# Fitting a minibinder to a helical patch on an insect protein

The binder in this study covered a helical surface with a hydrophobic middle of leucine, valine and phenylalanine, bordered by charged side chains. That surface belongs to a ribosomal protein eL8/eL30/eS12/Gadd45 domain-containing protein from Delphacidae, a family of planthoppers.

Target sequence: MKVNRENRRIGKDVANLLHEAMKEKRLTCGLTAAVRQLELDPYKVAFCVLPQLTDGDRANHIHTVLLQAFCYERNIAIIQVENIEGLRYHTRAADCSCVVVLHPWEKGRDMCLEDHLLRRIHDFTSILQAQPIFKLPMK

Starting minibinder, 83 residues: DITEALFRLAIRALRRFFRRQGIDAQEFFDLLREALSDSDDEEEYFEAFIEAYRENFGSDFGDIRRAYIYAQVYRVYITSIDA

In silico complex, binder last:
């Protein structure tokens, strides 16, 4: 499997899913809002998207580590992306320090886009044996 | 404060994980504290966490990513109680 091609394909799928979730009002953006959502009802959360932090952003690094610990224990997937500007572009939110994606409102559909995406990421992560970081397209 | 809220959530998750494994979290934290230097090095805390776990319970932690995350949660915890 070509690693760079699959990374780009997954990045595009994440971007499309963020756009659809934004249209359906299933996004919670910003770290404070994300924490509140996770405290109140973690079972509504399909996954979280986190931007890769630059060196020297120690406060956000600590918050990210703590958030990951909570999500891990609740089986909430975390998708890391390298470009915060891509998050802003696809969510239309000013604060994209953390983006929470809620499950689709409708029940009884076939495997949803969220489940398919997380399965692909899980398989890709297994091949890499490392946490992948995806690039969101800007178009 | 957002940091305190996240910390409480993470520590609760860590204690729950140990309780499910039948592990006394306080005994593990004491072992880990004895094994650590006073370094702020994430890798040193991670290695100390893995070693303390193996020595105390005779098995590998298993999930390397979870081990790394929990080592960092412990590092933050120690910093908060020393303040």
């Amino acid at each position: 499997m070509k690693v760079n091609r699959e990374n780009r394909r997954i990045g595009k799928d994440v971007a499309n899913l963020l756009h659809e979730a934004m249209k359906e009002k299933r996004l919670t953006c910003g770290l404070t809002a994300a924490v509140r959502q996770l405290e109140l009802d973690p079972y509504k959360v399909a996954f979280c998207v986190l931007p890769q932090l630059t060196d020297g952003d120690r406060a956000n690094h600590i918050h990210t580590v703590l958030l990951q610990a909570f999500c891990y224990e609740r089986n909430i997937a975390i998708i890391q992306v390298e470009n915060i500007e891509g998050l802003r572009y696809h969510t239309r939110a000013a604060d994209c320090s953390c983006v929470v994606v809620l499950h689709p409102w409708e029940k009884g559909r076939d495997m949803c886009l969220e489940d398919h995406l997380l399965r692909r990421i899980h398989d890709f992560t297994s091949i890499l044996q490392a946490q992948p970081i995806f690039k969101l397209p800007m178009k | 404060d957002i940091t305190e809220a996240l910390f409480r959530l993470a520590i609760r998750a860590l204690r729950r994980f140990f309780r499910r494994q039948g592990i006394d979290a306080q005994e593990f934290f004491d072992l880990l504290r004895e094994a650590l230097s006073d370094s702020d090095d994430e890798e040193e805390y991670f290695e100390a966490f893995i070693e303390a776990y193996r020595e105390n319970f005779g098995s590998d932690f298993g999930d390397i990513r979870r081990a790394y995350i929990y080592a960092q949660v412990y590092r933050v915890y120690i910093t908060s109680i020393d303040a």

Nothing was measured in a lab: the structures and every outcome were computed predictions.

The binder's first helix lay across target Val35, Leu66 and Phe70, while its fourth ran past target Ile62, Val65, Ala69 and Glu73. Each mutant was made from the best design so far, called the reference, and compared with it. Below, residues belong to the binder unless labelled as the target's.

## 1. Gln72 and Val73

Changing glutamine 72 to glutamate and valine 73 to alanine gave a far better predicted binder, which became the reference. Glu72 rested against target Val65 as glutamine had. Val73 had pressed on target Leu66, whereas alanine only grazed target Val65, Leu66 and Ala69. Nearby, Ala10 shifted from target Leu66 to target Ala69 and Phe70. A smaller side chain may have let the helices settle better, but neither replacement was tested alone.

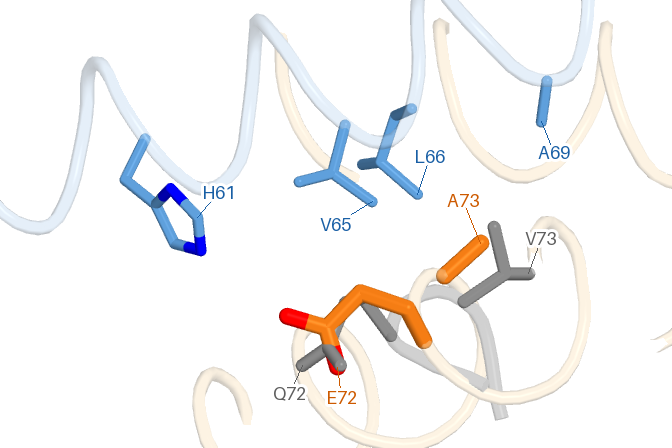
Valine 73 to alanine and glutamine 72 to glutamate, with old side chains gray, new ones orange, and target His61, Val65, Leu66 and Ala69 blue. In every panel, a dashed line is a polar contact in that particular model; a bond that most other predictions lack is treated as absent in the text.

## 2. Val76

Valine 76 to isoleucine ranked lower and was dropped. Both side chains touched target Ile62 and Val65, but Ala10 slipped back to target Leu66, leaving target Ala69 and Phe70. The extra carbon may have nudged the binder out of place, and a new salt bridge from Arg8 to target Glu39 did not make up the difference.

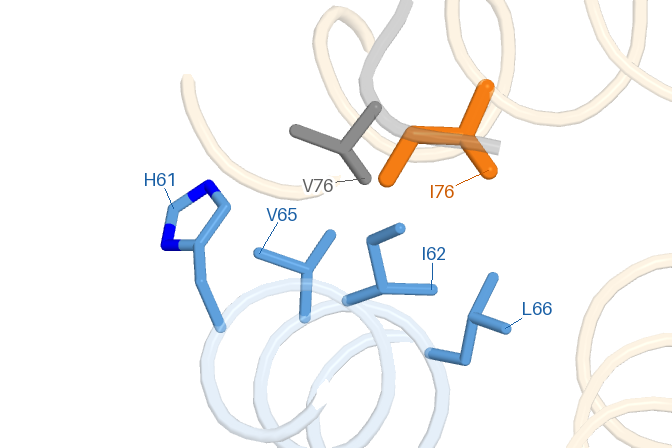
Valine 76 to isoleucine, beside target Ile62, Val65 and Leu66.

## 3. Ala10 and Arg66

With alanine 10 changed to isoleucine and arginine 66 to tyrosine, the mutant scored far below the reference. No reliable binding arrangement emerged, so only the old contacts offered clues. Ala10 had fitted against target Ala69 and Phe70, where isoleucine might be too bulky. Arg66 had formed a salt bridge with target Glu73, which neutral tyrosine could not reproduce.

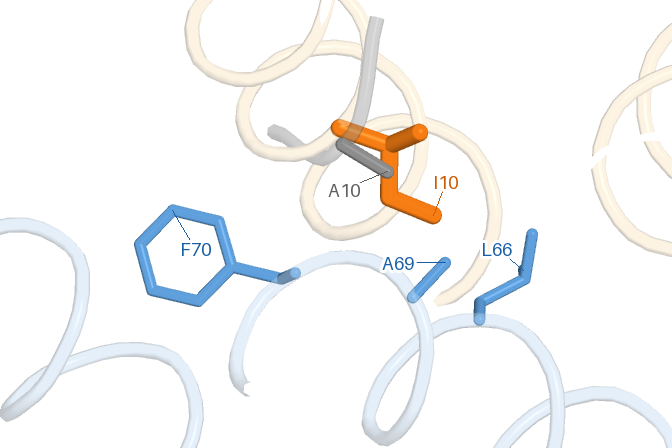
Alanine 10 to isoleucine, with target Leu66, Ala69 and Phe70.

## 4. Phe7 and Asp63

Phenylalanine 7 to leucine, paired with aspartate 63 to lysine, ranked far worse. Phe7 had leaned on target Leu66, and Asp63, in a loop, had hydrogen-bonded to target Tyr72. The mutant's placement was uncertain; losing the aromatic ring or reversing the loop residue's charge could each have been responsible.

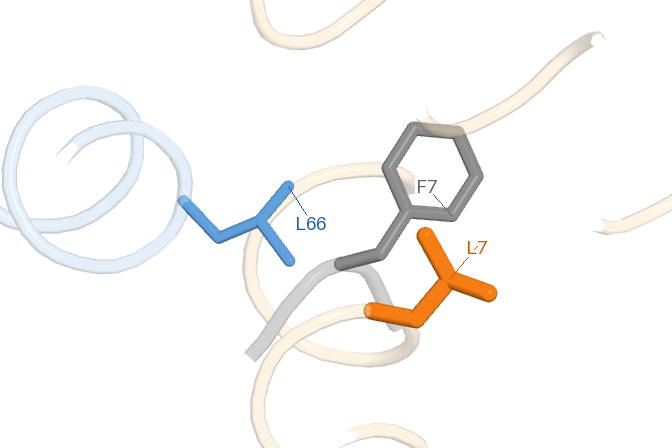
Phenylalanine 7 to leucine, next to target Leu66.

## 5. Tyr70

Tyrosine 70 to arginine made a far poorer predicted binder, with no dependable position on the target. The tyrosine had lain against target Ala69 and Glu73, hydrogen-bonding to the former's backbone and to the latter. Although a positive charge might look attractive beside a glutamate, flexible arginine apparently could not stand in for the ring and its hydroxyl.

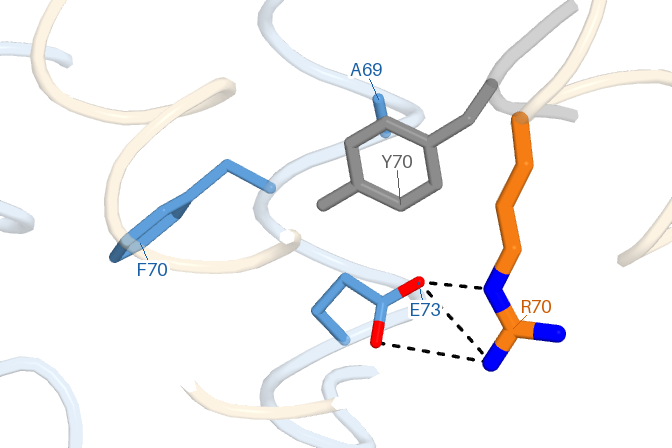
Tyrosine 70 to arginine, with target Ala69, Phe70 and Glu73.

## 6. Ala5 and Arg16

The mutant carrying alanine 5 to arginine and arginine 16 to aspartate ranked higher and became the reference. Ala5 had made no lasting target contact, but Arg5 reached target Val35 and formed a salt bridge with target Glu39. Arg16 had hydrogen-bonded to target Tyr43 while sitting near the like charge of target Arg74; Asp16 paired with that arginine instead. Both replacements complemented the target's charges, a plausible reason for the gain, though their shares were not separated.

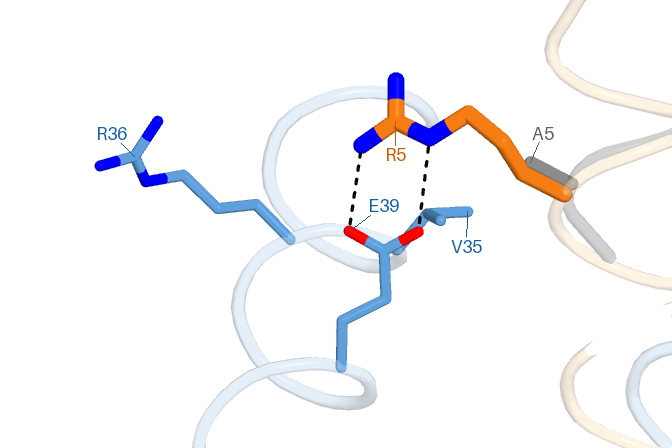
Alanine 5 to arginine, near target Val35, Arg36 and Glu39.

## 7. Arg66 and Ile69

Arginine 66 to lysine with isoleucine 69 to asparagine scored far below the new reference. Lysine kept the salt bridge to target Glu73 and the contact with target Tyr72, but no longer lay snugly against the glutamate. Ile69 had covered target Ala69 and Tyr72, while polar asparagine merely brushed the tyrosine. Ala10 also lost its packing, and Tyr70 its hydrogen bond to the target backbone, suggesting a generally looser fit.

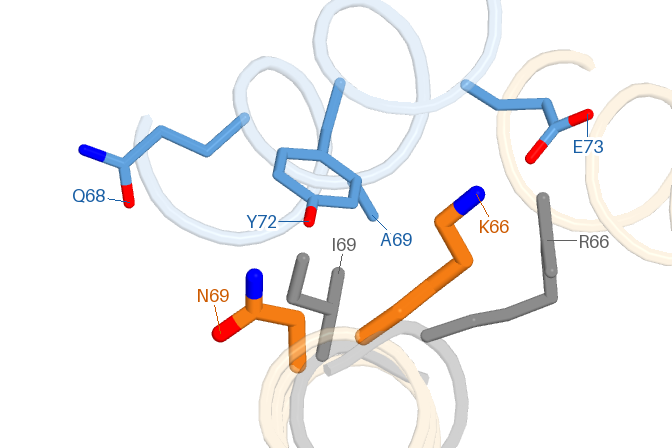
Arginine 66 to lysine and isoleucine 69 to asparagine, with target Ala69, Tyr72 and Glu73.

## 8. Leu9 and Tyr77

After leucine 9 was changed to threonine and tyrosine 77 to lysine, the design ranked far lower and could not be placed with confidence. Leu9 had contacted target Glu39 and Phe70, and Tyr77 had met target Leu66. A short polar residue and a charged one probably covered this largely hydrophobic area poorly.

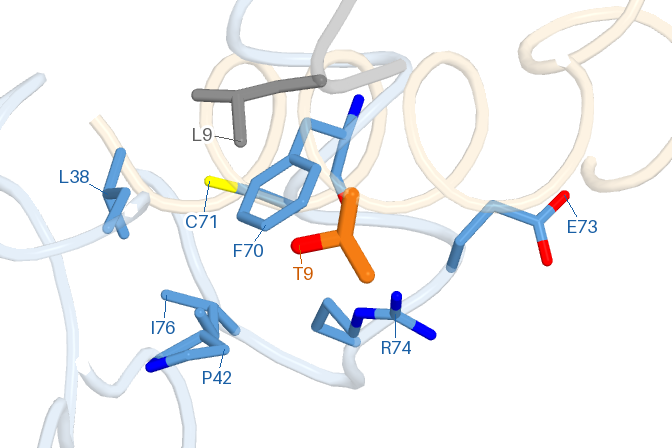
Leucine 9 to threonine, overlaid on the reference's pose, with target Leu38, Phe70 and Arg74.

## 9. Leu6 and Ala13

Leucine 6 to valine plus alanine 13 to valine ranked far worse, leaving no trustworthy model of the complex. Leu6 had nestled among target Val35, His63, Leu66 and Leu67, and Ala13 had sat against target Phe70 and Glu73. Valine may have been too short at the first site or too wide at the second, and it also favors helices less than either original residue.

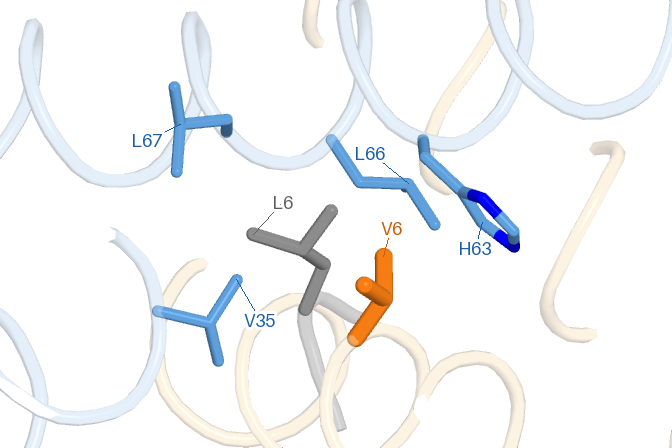
Leucine 6 to valine, among target Val35, His63, Leu66 and Leu67.

## 10. Leu9 and Asp16

Changing leucine 9 to isoleucine and aspartate 16 to glutamate produced a far poorer predicted binder. Yet Ile9 still touched target Glu39 and Phe70, and Glu16 preserved the salt bridge with target Arg74. The contacts did not explain this large drop.

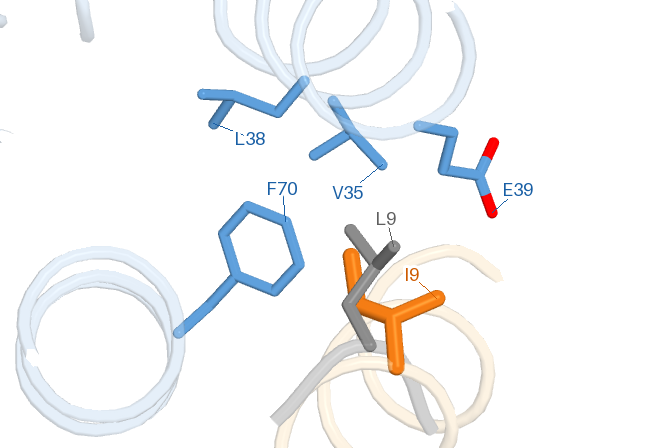
Leucine 9 to isoleucine, with target Val35, Leu38, Glu39 and Phe70.

## 11. Arg66

Arginine 66 to glutamine scored far below the reference. Glutamine stayed against target Tyr72 but offered target Glu73 only a hydrogen bond, where arginine had supplied packing and a salt bridge. As in mutant 7, Ala10's contacts and Tyr70's bond to the target backbone disappeared. This single replacement suggested that arginine's charge, reach or both helped seat the surrounding interface.

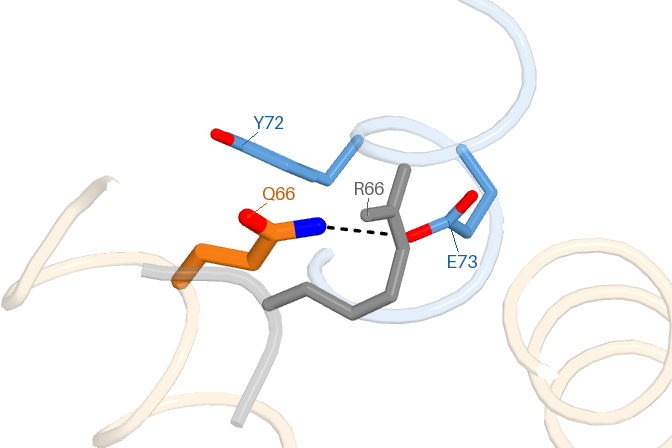
Arginine 66 to glutamine, beside target Tyr72 and Glu73.

## 12. Ile50

Isoleucine 50 to phenylalanine scored above the reference and took its place. Neither side chain at this third-helix position made steady contact with the target, and the only interface change was Ala10 losing touch with target Ala69. The contacts therefore gave no explanation, although better packing within the binder was one possibility.

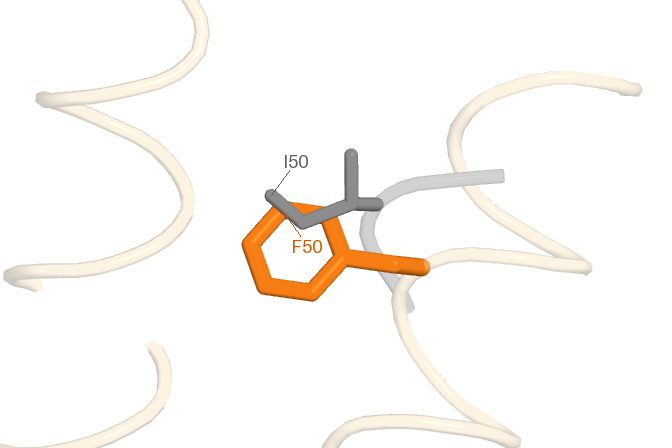
Isoleucine 50 to phenylalanine, with no target residue near enough to be drawn.

## 13. Leu6 and Ala73

Together, leucine 6 to methionine and alanine 73 to aspartate ranked far lower, and the binder's position became uncertain. Methionine may have filled Leu6's hollow less neatly. Ala73 had lain just at the surface of target Val65, Leu66 and Ala69, where a charged aspartate would probably be costly to bury.

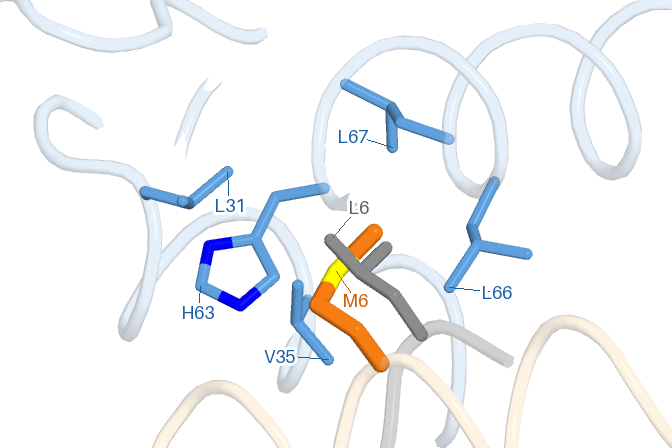
Leucine 6 to methionine, among target Val35, His63, Leu66 and Leu67.

## 14. Arg5 and Ala73

The combination of arginine 5 to lysine and alanine 73 to asparagine was a far poorer predicted binder, without a convincing bound structure. Lysine could in principle have retained Arg5's salt bridge to target Glu39, while asparagine brought bulk and polarity to Ala73's hydrophobic surroundings. That made position 73 a reasonable suspect, but the pair could not settle it.

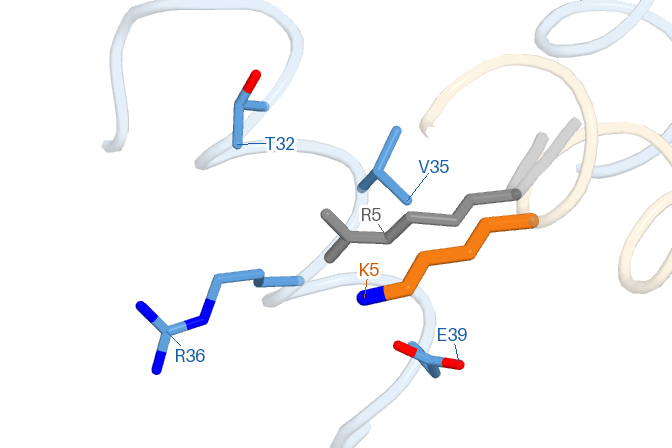
Arginine 5 to lysine, near target Thr32, Val35, Arg36 and Glu39.

## 15. Ala73 and Val76

Alanine 73 to valine, combined with valine 76 to isoleucine, ranked far worse. Both positions kept their target neighbors, but elsewhere Ala10 left target Phe70, Arg65 left target Tyr72, and Arg66 stopped lying against target Glu73, which Phe17 and Arg20 now contacted. Added bulk may have shifted the helices. The drop exceeded that for Ile76 alone in mutant 2, hinting that alanine suited position 73 better, although the references differed.

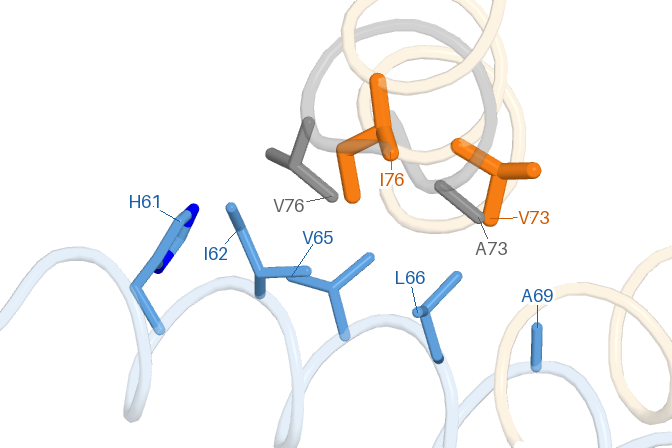
Valine 76 to isoleucine and alanine 73 to valine, with target Ile62, Val65, Leu66 and Ala69.

## 16. Leu6 and Leu14

With leucine 6 changed to isoleucine and leucine 14 to aspartate, the mutant scored far below the reference and had no reliable placement. Isoleucine's different branching may have fitted poorly beside target Leu66 and Leu67. Leu14 had only skimmed target Glu73, so any harm from aspartate might have come through the binder's own fold.

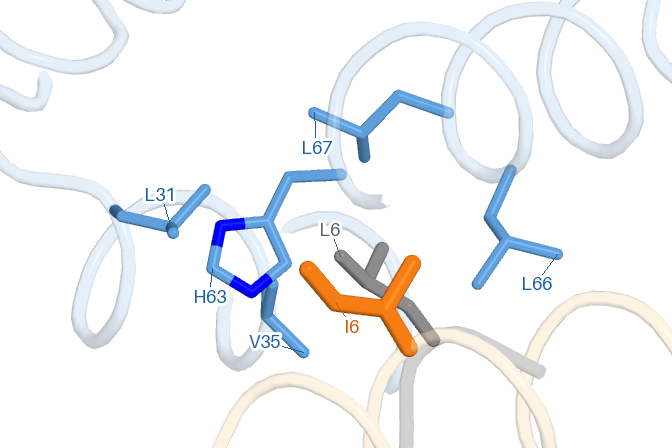
Leucine 6 to isoleucine, among target Val35, His63, Leu66 and Leu67.

## 17. Leu6 and Leu9

Leucine 6 to tryptophan alongside leucine 9 to alanine ranked far lower, again with no credible arrangement on the target. Tryptophan may have overfilled the space between target Val35 and Leu66, while alanine probably fell short of target Glu39 and Phe70, which Leu9 had reached.

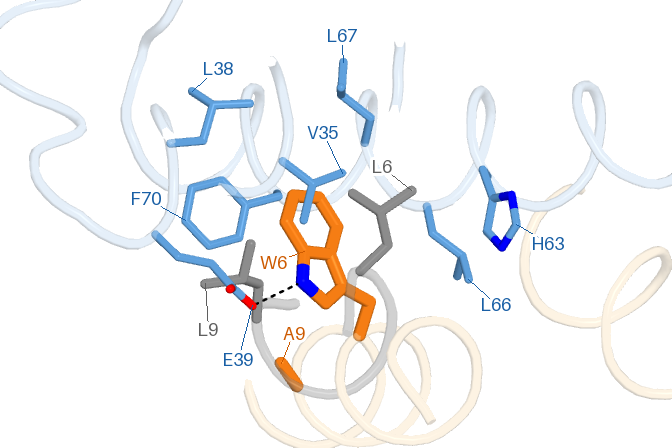
Leucine 6 to tryptophan and leucine 9 to alanine, with target Val35, Glu39, Leu66 and Phe70.

## What this target wants from a binder

The best design was mutant 12, which ranked far above the start and had a confidently predicted interface. It carried alanine 5 to arginine, arginine 16 to aspartate, isoleucine 50 to phenylalanine, glutamine 72 to glutamate and valine 73 to alanine.

Final sequence: DITERLFRLAIRALRDFFRRQGIDAQEFFDLLREALSDSDDEEEYFEAFFEAYRENFGSDFGDIRRAYIYAEAYRVYITSIDA

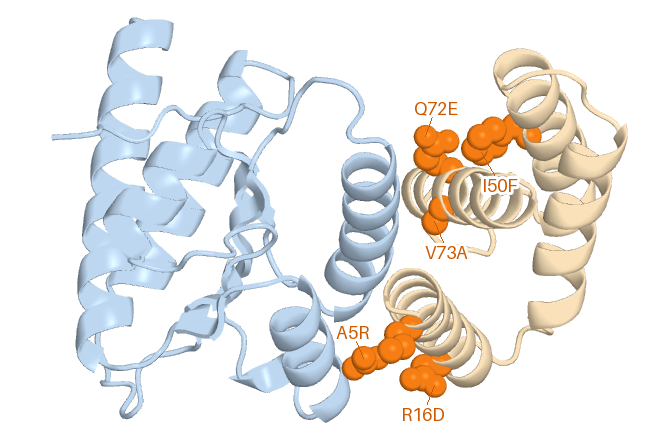
The whole final complex, with the target pale blue, the binder pale orange and side chains that differ from the start as orange spheres.

In the middle of the patch, the predictions favored closely sized hydrophobic residues. On the first helix, Leu6 sat among target Val35, His63, Leu66 and Leu67, while Leu9 and the small Ala10 and Ala13 covered target Phe70. Aromatic Phe7 and Tyr77 met target Leu66, Ile69 lay on target Ala69 and Tyr72, and compact Ala73 and Val76 faced target Val65. Most of these positions were changed only in pairs, so their individual preferences remained tentative.

Around the edge, the predictions favored matching polar partners. The clearest were Arg66 and Tyr70 at target Glu73, since replacing either alone brought a large drop. Positive Arg5 opposite target Glu39 and negative Asp16 opposite target Arg74 helped as a pair. Away from the interface, phenylalanine was preferred to isoleucine at position 50.

The predictions argued against extra bulk at positions 73 and 76, polar side chains over the hydrophobic middle, and reshaping Leu6 or Leu9. Even similar residues deserved caution, because several mutants kept their local contacts and still ranked lower.